Designing a nanobody against KCTD9

How can a binder engage a surface where greasy and charged side chains lie side by side? On the target, the BTB/POZ domain-containing protein KCTD9, strands carry isoleucine and valine among lysines and aspartates, next to a lysine-rich N-terminal segment. Covering nonpolar groups is favorable, but stripping water from a charge is costly unless it finds a partner.

All structures and binding changes here come from a model that predicts and scores the interface, and none is measured experimentally.

The target sequence is: MSKKKKTMAIEAPILPIELPVLEQTELQSHAFFEMGIIQDCVWDGQQARKVIFDKIIFKNVTFTETALNEVELTDVIFDKCDLSNADFSDAIIHRTVFKNCKMIGMNLTGATLRNMIWKDNLADYSNFRMSDMKQVSFQDNSMGKSDFSFAKLQKLELFQCQIDQAQFSNTKLAGLDLSTCEFNGIAVAPEDLKDCVISREQAYVFVALFGLILKE

The starting nanobody is: EVQLVESGGGLVQAGGSLRLFCAASGFSVEYSFTAWLRQAPGKRREWVADIFLVDDTYYADSVKDRFTISRDNAKNTVSLQMNSLKPEDTAIYFCARSNYFDLSTDPDDLSLYDYWGQGTQVTVSS

Modelled complex:
Amino acid sequence: MSKKKKTMAIEAPILPIELPVLEQTELQSHAFFEMGIIQDCVWDGQQARKVIFDKIIFKNVTFTETALNEVELTDVIFDKCDLSNADFSDAIIHRTVFKNCKMIGMNLTGATLRNMIWKDNLADYSNFRMSDMKQVSFQDNSMGKSDFSFAKLQKLELFQCQIDQAQFSNTKLAGLDLSTCEFNGIAVAPEDLKDCVISREQAYVFVALFGLILKE
Amino acid sequence: EVQLVESGGGLVQAGGSLRLFCAASGFSVEYSFTAWLRQAPGKRREWVADIFLVDDTYYADSVKDRFTISRDNAKNTVSLQMNSLKPEDTAIYFCARSNYFDLSTDPDDLSLYDYWGQGTQVTVSS
């Protein structure tokens, strides 16, 4: 693959070369997990608030329908995890990667997101309403019908993502480059589009915002 | 302590092949951004290839389809297989690591890399 020039740098997770495999334990509110690998376990249907994960690699873990409200993640990797319908509302997340995950309907409402990569995920219907993002990149994701309404976006990248029917209502898109994404429509207000970059092939999507009728 | 040690350089005839190795310590190559750069005599150091985030690989246009970057997570090494070598590939080859996943920057910007190996010489004769 040829190198693609991009416009921002994202801090990587800071992880030691050796991390022990941690024994699975149940999730309890205020639990603190540090310096380890959690793998091949099922944490479906659980509820815990204010859990802290610091320097954790999740490999092949399921969180289906699990609520981790106000979770804190620092220097974390999710690799081949299933977070479908997981509730991470009001999370605080730093230097964290989601790669090769299933995240359909995942809830990140109100989350603070810093230095993140979301790559190769199935994340349709994911919810980022009221989130506050800085230095966040979504790469090669399926994100149809995702919700970015009322979000604060600073140094956000969407690269080669499918975002058809994504919601950006009340979210400023200044500086965001949509030209590599696939969509037939997104919800956005014209005043939020200043300095947003699109391709020529995408221009038809935005014509309707001005009351024009595009004749085929 | 983060260290990067290159090996595998040498003299090779044009059209030949060579494999470089970068042994890493103090960090995991599996979840890191590791790159190969090279510096020919009298030239600026330039990016050749990188690998990050499991198996995401990228190449400079000048080496695309001739060079292959890979890693061995068990040995914590990154390697560069160089095929169909040309005299213009003659350079000191450096292994480097970045604290940043490169999503928005010029890979020739050397300030992106916080740790470097000492380099290994590759010489391609005509």
């Amino acid at each position: 693959m040829s190198k693609k020039k991009k416009t921002m740098a994202i801090e990587a997770p800071i992880l030691p070369i050796e991390l022990p495999v941690l024994e699975q334990t149940e999730l309890q509110s205020h639990a603190f997990f540090e310096m380890g690998i959690i793998q091949d376990c099922v944490w479906d249907g659980q509820q815990a608030r204010k859990v802290i994960f610091d320097k954790i690699i999740f490999k092949n873990v399921t969180f289906t329908e699990t609520a981790l409200n106000e979770v804190e993640l620092t220097d974390v990797i999710f690799d081949k995890c299933d977070l479908s319908n997981a509730d991470f509302s009001d999370a605080i997340i730093h230097r964290t990667v989601f790669k090769n995950c299933k995240m359909i309907g995942m809830n990140l409402t109100g989350a603070t997101l810093r230095n993140m990569i979301w790559k190769d995920n199935l994340a349709d219907y994911s919810n980022f309403r009221m989130s506050d993002m800085k230095q966040v990149s979504f790469q090669d994701n399926s994100m149809g019908k995702s919700d970015f309404s009322f979000a604060k976006l600073q140094k956000l990248e969407l690269f080669q993502c499918q975002i058809d029917q994504a919601q950006f209502s009340n979210t400023k898109l200044a500086g965001l480059d949509l030209s590599t994404c696939e969509f037939n429509g997104i919800a956005v207000a014209p005043e939020d589009l200043k300095d947003c970059v699109i391709s020529r092939e995408q221009a038809y999507v935005f014509v309707a915002l001005f009351g024009l009728i595009l004749k085929e | 302590e983060v260290q990067l040690v290159e090996s595998g350089g040498g003299l090779v005839q044009a059209g030949g092949s060579l494999r470089l190795f970068c042994a890493a310590s103090g960090f995991s190559v599996e979840y890191s951004f590791t790159a190969w750069l090279r510096q020919a005599p009298g030239k600026r150091r330039e990016w050749v290839a990188d690998i990050f985030l499991v198996d995401d690989t990228y190449y400079a246009d000048s080496v695309k389809d001739r060079f292959t970057i890979s890693r061995d997570n068990a040995k914590n090494t990154v390697s560069l297989q160089m095929n169909s070598l040309k005299p213009e590939d003659t350079a000191i080859y450096f292994c480097a690591r970045s604290n940043y996943f490169d999503l928005s920057t010029d890979p020739d910007d050397l300030s992106l890399y916080d740790y470097w190996g000492q380099g290994t010489q590759v010489t391609v004769s005509s």

Numbering is sequential along each chain, not by an antibody scheme. Mutations are always in the binder. Each trial is compared with the parent sequence, the best design so far, and only an improvement replaces it.

Trial 1 changes Asp56 to Gln in CDR2, where the aspartate forms salt bridges with target Lys99 and Lys119 but lies near target Asp120. The mutation is predicted to be harmful. The binder shifts, and Gln56 only grazes target Ile117 and Gln139. Pairing with the lysines probably outweighs any repulsion from the nearby acid.

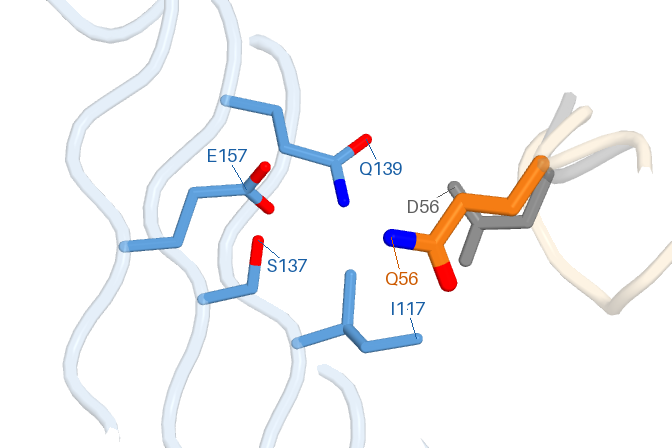
Asp56 to Gln near target Ile117, Ser137, Gln139 and Glu157, with the old binder laid onto the new pose, the old side chain gray, the new one orange and target residues blue. Dashes in these pictures mark polar contacts in a single prediction; the text goes by what most predictions agree on, which may be fewer bonds.

Trial 2 combines Tyr31 to Leu with Asp102 to Thr. In CDR1, Tyr31 rests on target Ile57, Lys59 and Ile77 and hydrogen-bonds to target Asp79, while Asp102 has no stable contact. The variant is far inferior by the score, and the model cannot place it reliably. Losing the broad ring is a plausible cause, though neither mutation is tested alone.

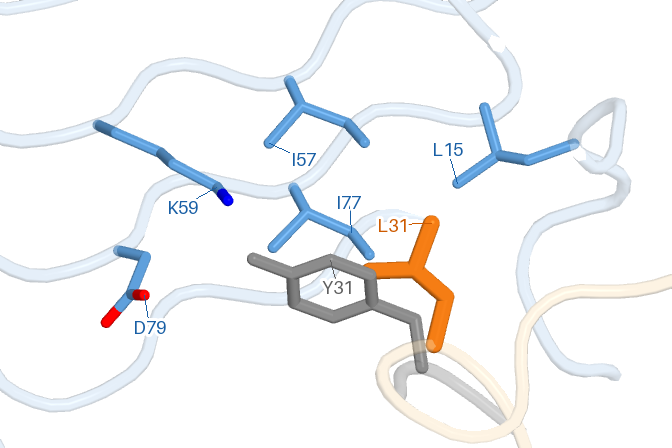
Tyr31 to Leu, with target Leu15, Ile57, Lys59, Ile77 and Asp79.

Trial 3 takes Tyr58 to Ser, at a CDR2 position lying against target Met1. This is expected to be a weaker binder. Ser58 just reaches target Lys6, the pose moves, and binder Asp56 loses its salt bridges, so the damage may be indirect.

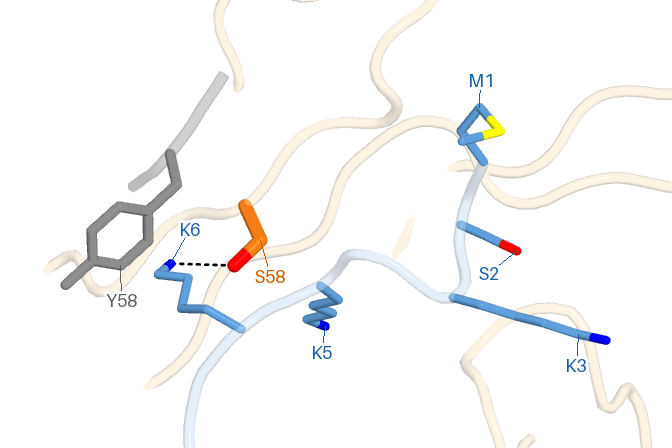
Tyr58 to Ser, with target Met1, Ser2, Lys3, Lys5 and Lys6.

Trial 4 pairs Val54 to Ile with Pro107 to Gly. Val54, in CDR2, leans on target Lys99, and Pro107, in CDR3, has no regular partner. The pair is predicted to be helpful and enters the parent sequence. Ile54 reaches target Asp79 as well as Lys99. Either this added contact or a more flexible CDR3 could account for the gain.

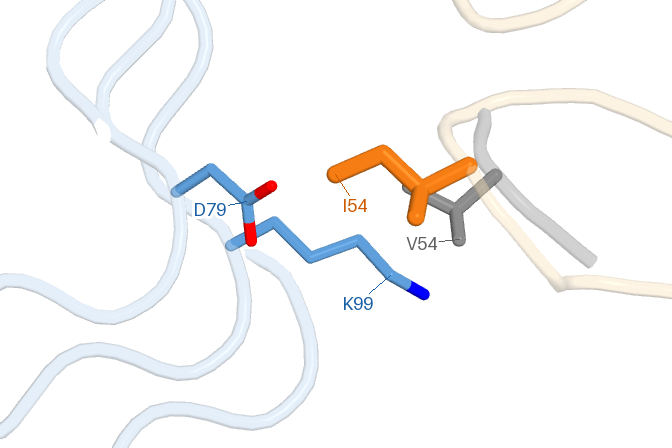
Val54 to Ile, with target Asp79 and Lys99.

Trial 5 makes Tyr31 to Phe, Asp50 to Gln and Ser104 to Gln. Tyr31 covers its usual patch, Asp50 has no stable contact, and Ser104 shares a backbone hydrogen bond with target Lys6. By the score, the result is inferior. Phe31 keeps the ring contacts, but the binder shifts and Gln104 lies against target Phe159. That rearrangement or the missing tyrosine hydroxyl may be responsible.

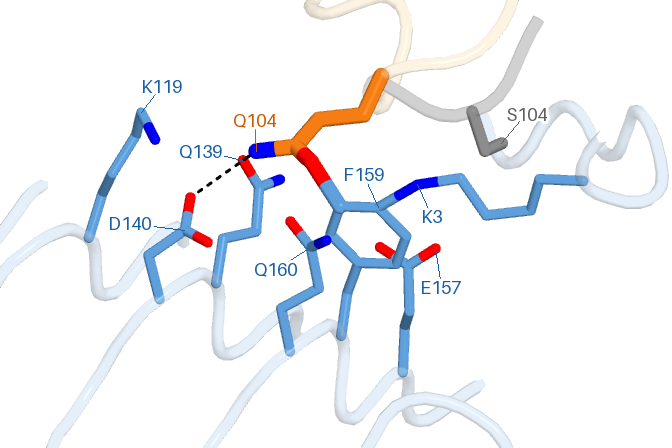
Ser104 to Gln, with target residues including Lys119, Gln139 and Phe159.

Trial 6 introduces Phe52 to Tyr, Leu103 to Asp and Asp106 to Ser. Phe52 has no consistent partner, Leu103 contacts target Ile10 and Ile117, and Asp106 brushes target Lys3. The set is predicted to be harmless but brings no gain and is dropped. Asp103 makes a salt bridge with target Lys4, perhaps offsetting the lost nonpolar contact, while Tyr52 and Ser106 touch little or nothing.

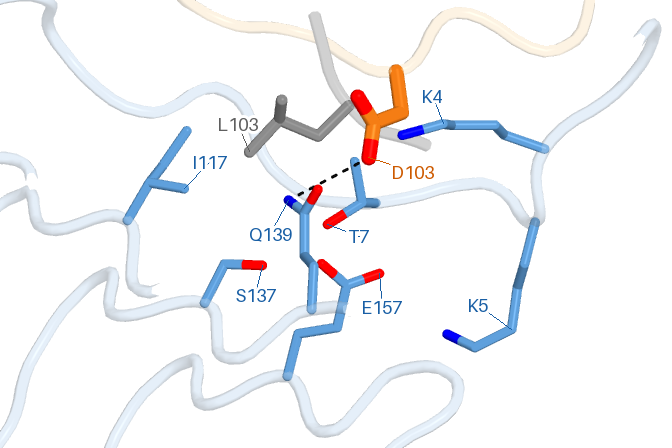
Leu103 to Asp, with target residues including Lys4, Lys5 and Ile117.

Trial 7 joins Phe52 to Leu with Asn99 to Asp. Of the two old residues, only Asn99 holds the target, through a backbone hydrogen bond to its Ala12. A weaker binder is expected. That bond survives, but binder Glu30 loses its salt bridge to target Lys59, and binder Leu103 leaves target Ile10 and Ile117. The cost seems to arise away from the mutated sites.

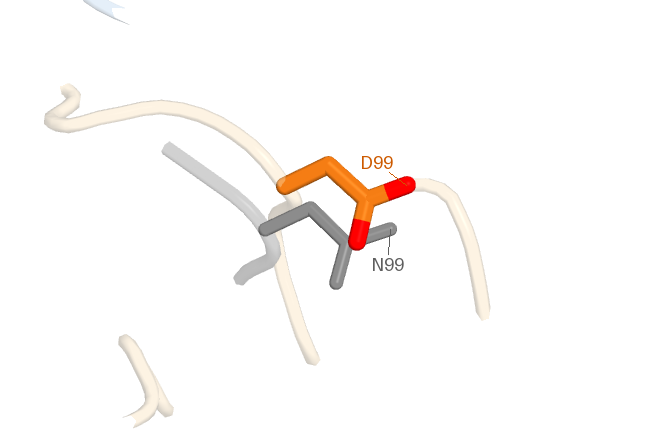
Asn99 to Asp, with no target residue near enough to draw.

Trial 8 changes Ile54 to Thr, Ser104 to Thr and Thr105 to Gln. Ile54 meets target Asp79 and Lys99, Ser104 bonds to the backbone of target Lys6, and Thr105 skims the target's N-terminal lysines. Together the mutations are predicted to be harmful. Thr54 moves to target Ile117 and Lys119, Thr104 lacks the backbone bond, and binder Asp55 and Asp56 both lose salt bridges to target Lys99, any of which could contribute.

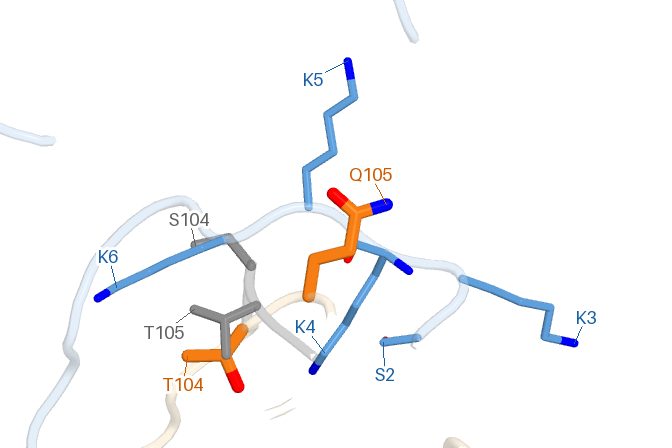
Ser104 to Thr and Thr105 to Gln beside target Ser2 through Lys6, with the old binder laid onto the new pose.

Trial 9 tests Phe52 to Leu alone, removing a ring with no lasting target contact. The variant is inferior by the score. Leu52 grazes target Lys4, while binder Asp55 and Asp56 lose salt bridges to target Lys99 and Lys119, respectively. The ring may support the shape of CDR2, and its loss could also explain trial 7.

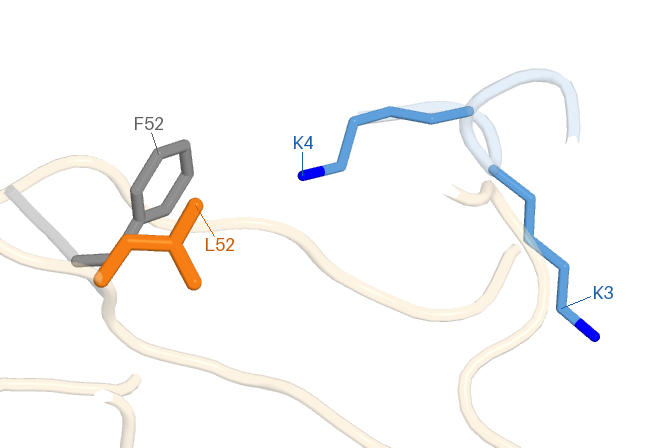
Phe52 to Leu, with target Lys3 and Lys4.

Trial 10 alters CDR3 with Asn99 to Asp, Asp108 to Gly and Asp114 to Ala. Asn99 has its backbone bond to target Ala12, and neither aspartate regularly meets the target. This is expected to be a stronger binder and becomes the parent sequence. Asp99 keeps the bond, and binder Leu103 loses contact with target Ile117. These contacts do not explain the gain, and no single mutation can be credited.

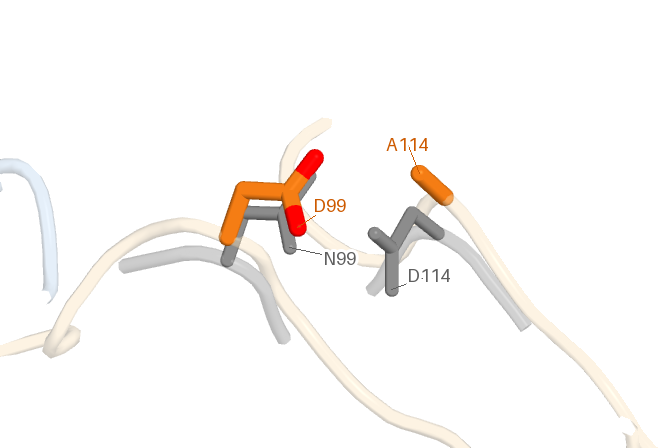
Asn99 to Asp and Asp114 to Ala, with no target residue near enough to draw.

Trial 11 brings Ser28 to Thr, Tyr58 to Arg and Phe101 to Tyr. Ser28 brushes target Ile17, and Tyr58 now rests on target Lys3. Phe101 bonds to the backbone of target Ile10 and nestles among target Ala12, Pro13, Val97 and Ile117. The score is about level, so the parent sequence stays. Tyr101 keeps all those partners but Val97, and Arg58 has no stable contact. Gains elsewhere, including binder Tyr31 against target Leu15, may compensate.

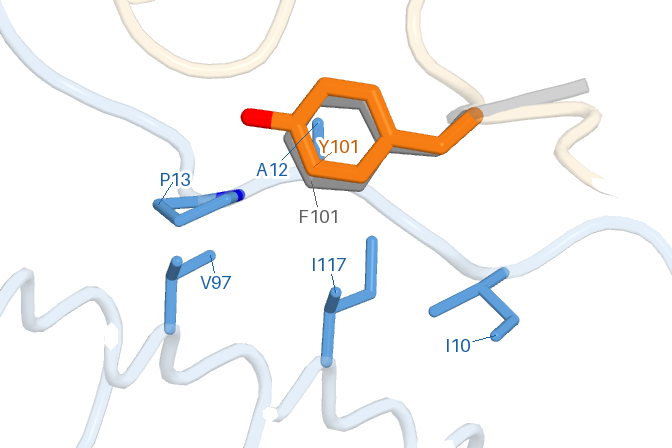
Phe101 to Tyr, with target Ile10, Ala12, Pro13, Val97 and Ile117.

Trial 12 couples Phe27 to Leu with Phe101 to Trp. Phe27 lightly touches target Ile17, and Phe101 occupies the nonpolar patch just described. The pair is predicted to be harmful. Both new residues keep the old partners, so contacts offer no explanation. Tryptophan might fit less comfortably, or CDR1 might need its ring for support.

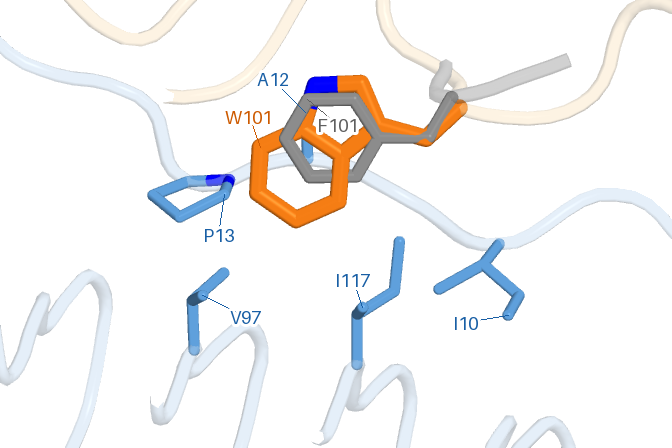
Phe101 to Trp, with target Ile10, Ala12, Pro13, Val97 and Ile117.

Trial 13 changes Tyr100 to Lys, where the ring lies along target Ala9, Ile10 and Glu11. The expected result is a weaker binder. Lys100 loses target Ile10 and forms no salt bridge with target Glu11, despite their opposite charges. A flat ring probably covers this strand better than a flexible chain.

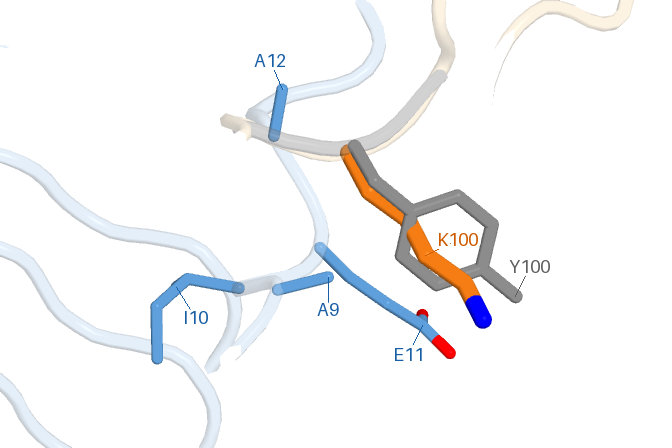
Tyr100 to Lys, with target Ala9 through Ala12.

Trial 14 makes Tyr31 to Asp, Phe33 to Glu and Asp50 to Trp. Tyr31 holds its patch and its hydrogen bond to target Asp79. Phe33 grazes target Lys3, with which Asp50 now forms a salt bridge. The combination is predicted to be very harmful, and no dependable complex emerges. Putting an acid beside target Asp79 in place of the ring is a likely problem, although the other mutations may share the blame.

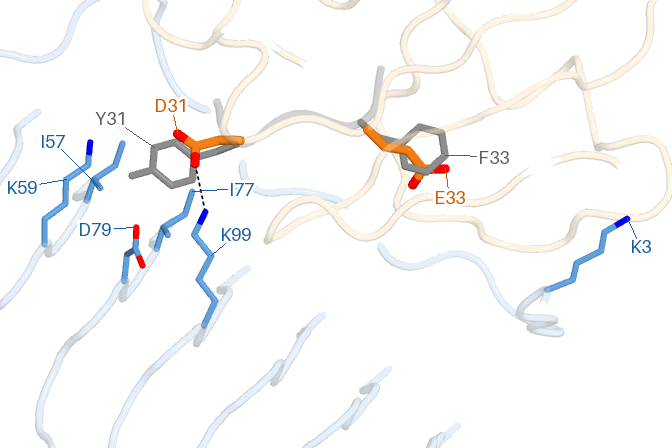
Tyr31 to Asp and Phe33 to Glu, with target Lys3, Ile57, Lys59, Ile77, Asp79 and Lys99.

Trial 15 returns Ile54 to Val, shortening a side chain that touches target Asp79 and Lys99. The reversion is superior by the score and is kept. Val54 contacts only target Lys99, and binder Tyr31 now settles against target Asp79, perhaps because it has more room. This suggests that Gly107 drove the gain in trial 4, though the surrounding sequence has since changed.

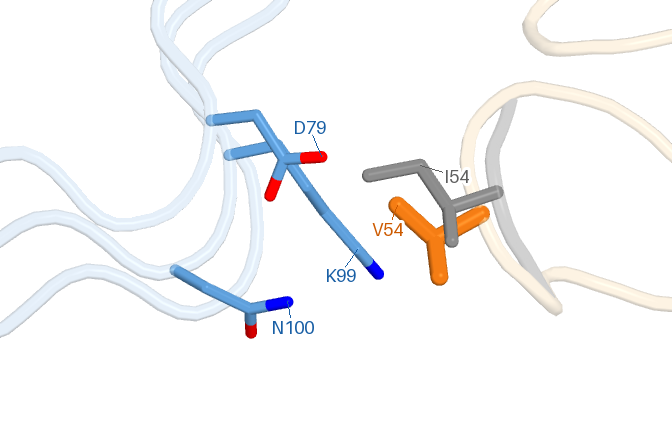
Ile54 to Val, with target Asp79, Lys99 and Asn100.

Trial 16 combines Tyr100 to His, Asp106 to Pro and Leu112 to Tyr. Tyr100 covers target Ala9 through Glu11, Asp106 skims target Lys3 and Lys5, and Leu112 just reaches target Ala9. The variant is expected to bind more weakly. His100 keeps the same partners, Tyr112 presses on target Ala9, and Pro106 loses the lysines. The smaller ring at 100 or a stiffened loop may outweigh the added contact.

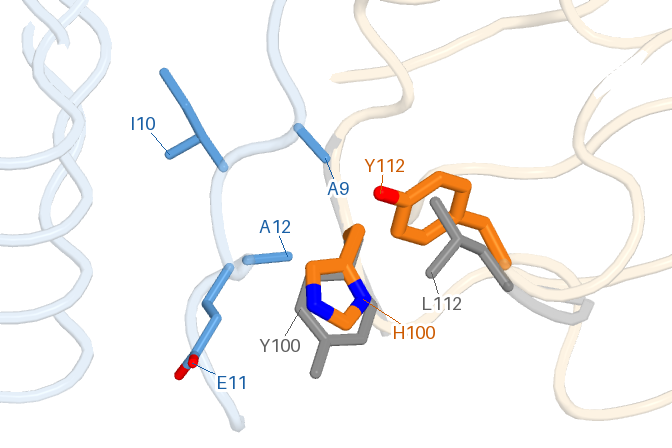
Tyr100 to His and Leu112 to Tyr, with target Ala9 through Ala12.

The best design overall comes from trial 15 and carries Asn99 to Asp, Pro107 to Gly, Asp108 to Gly and Asp114 to Ala. It is far superior to the start by the score, and its interface is predicted with confidence.

Its sequence is: EVQLVESGGGLVQAGGSLRLFCAASGFSVEYSFTAWLRQAPGKRREWVADIFLVDDTYYADSVKDRFTISRDNAKNTVSLQMNSLKPEDTAIYFCARSDYFDLSTDGGDLSLYAYWGQGTQVTVSS

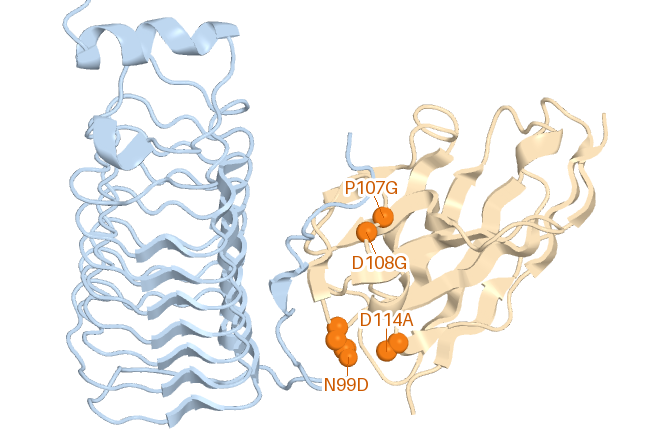
The whole final complex, with the target pale blue, the binder pale orange and side chains that differ from the start as orange spheres.

For this target, the predictions favor aromatic rings on the nonpolar patches and acids beside the lysines. Binder Tyr31 covers target Ile57, Lys59 and Ile77 and bonds to target Asp79. Binder Tyr100 and Phe101 lie along the target's N-terminal strand, with tyrosine apparently tolerated at 101, while the backbones of binder residues 99 and 101 bond to target Ala12 and Ile10. Binder Asp56 pairs with target Lys99 and Lys119, and binder Glu30 with target Lys59. In CDR2, the favored arrangement has Leu53 on target Val97, a compact valine at 54 and a ring at 52.

The predictions disfavor neutralizing binder Asp56, shrinking Tyr58 to serine, and putting leucine at 52 or lysine at 100. Combinations that remove the ring at 31 fare worst. The retained mutations all lie in CDR3 and add no direct contact, so the predictions favor preserving the existing anchors while varying the loop around them.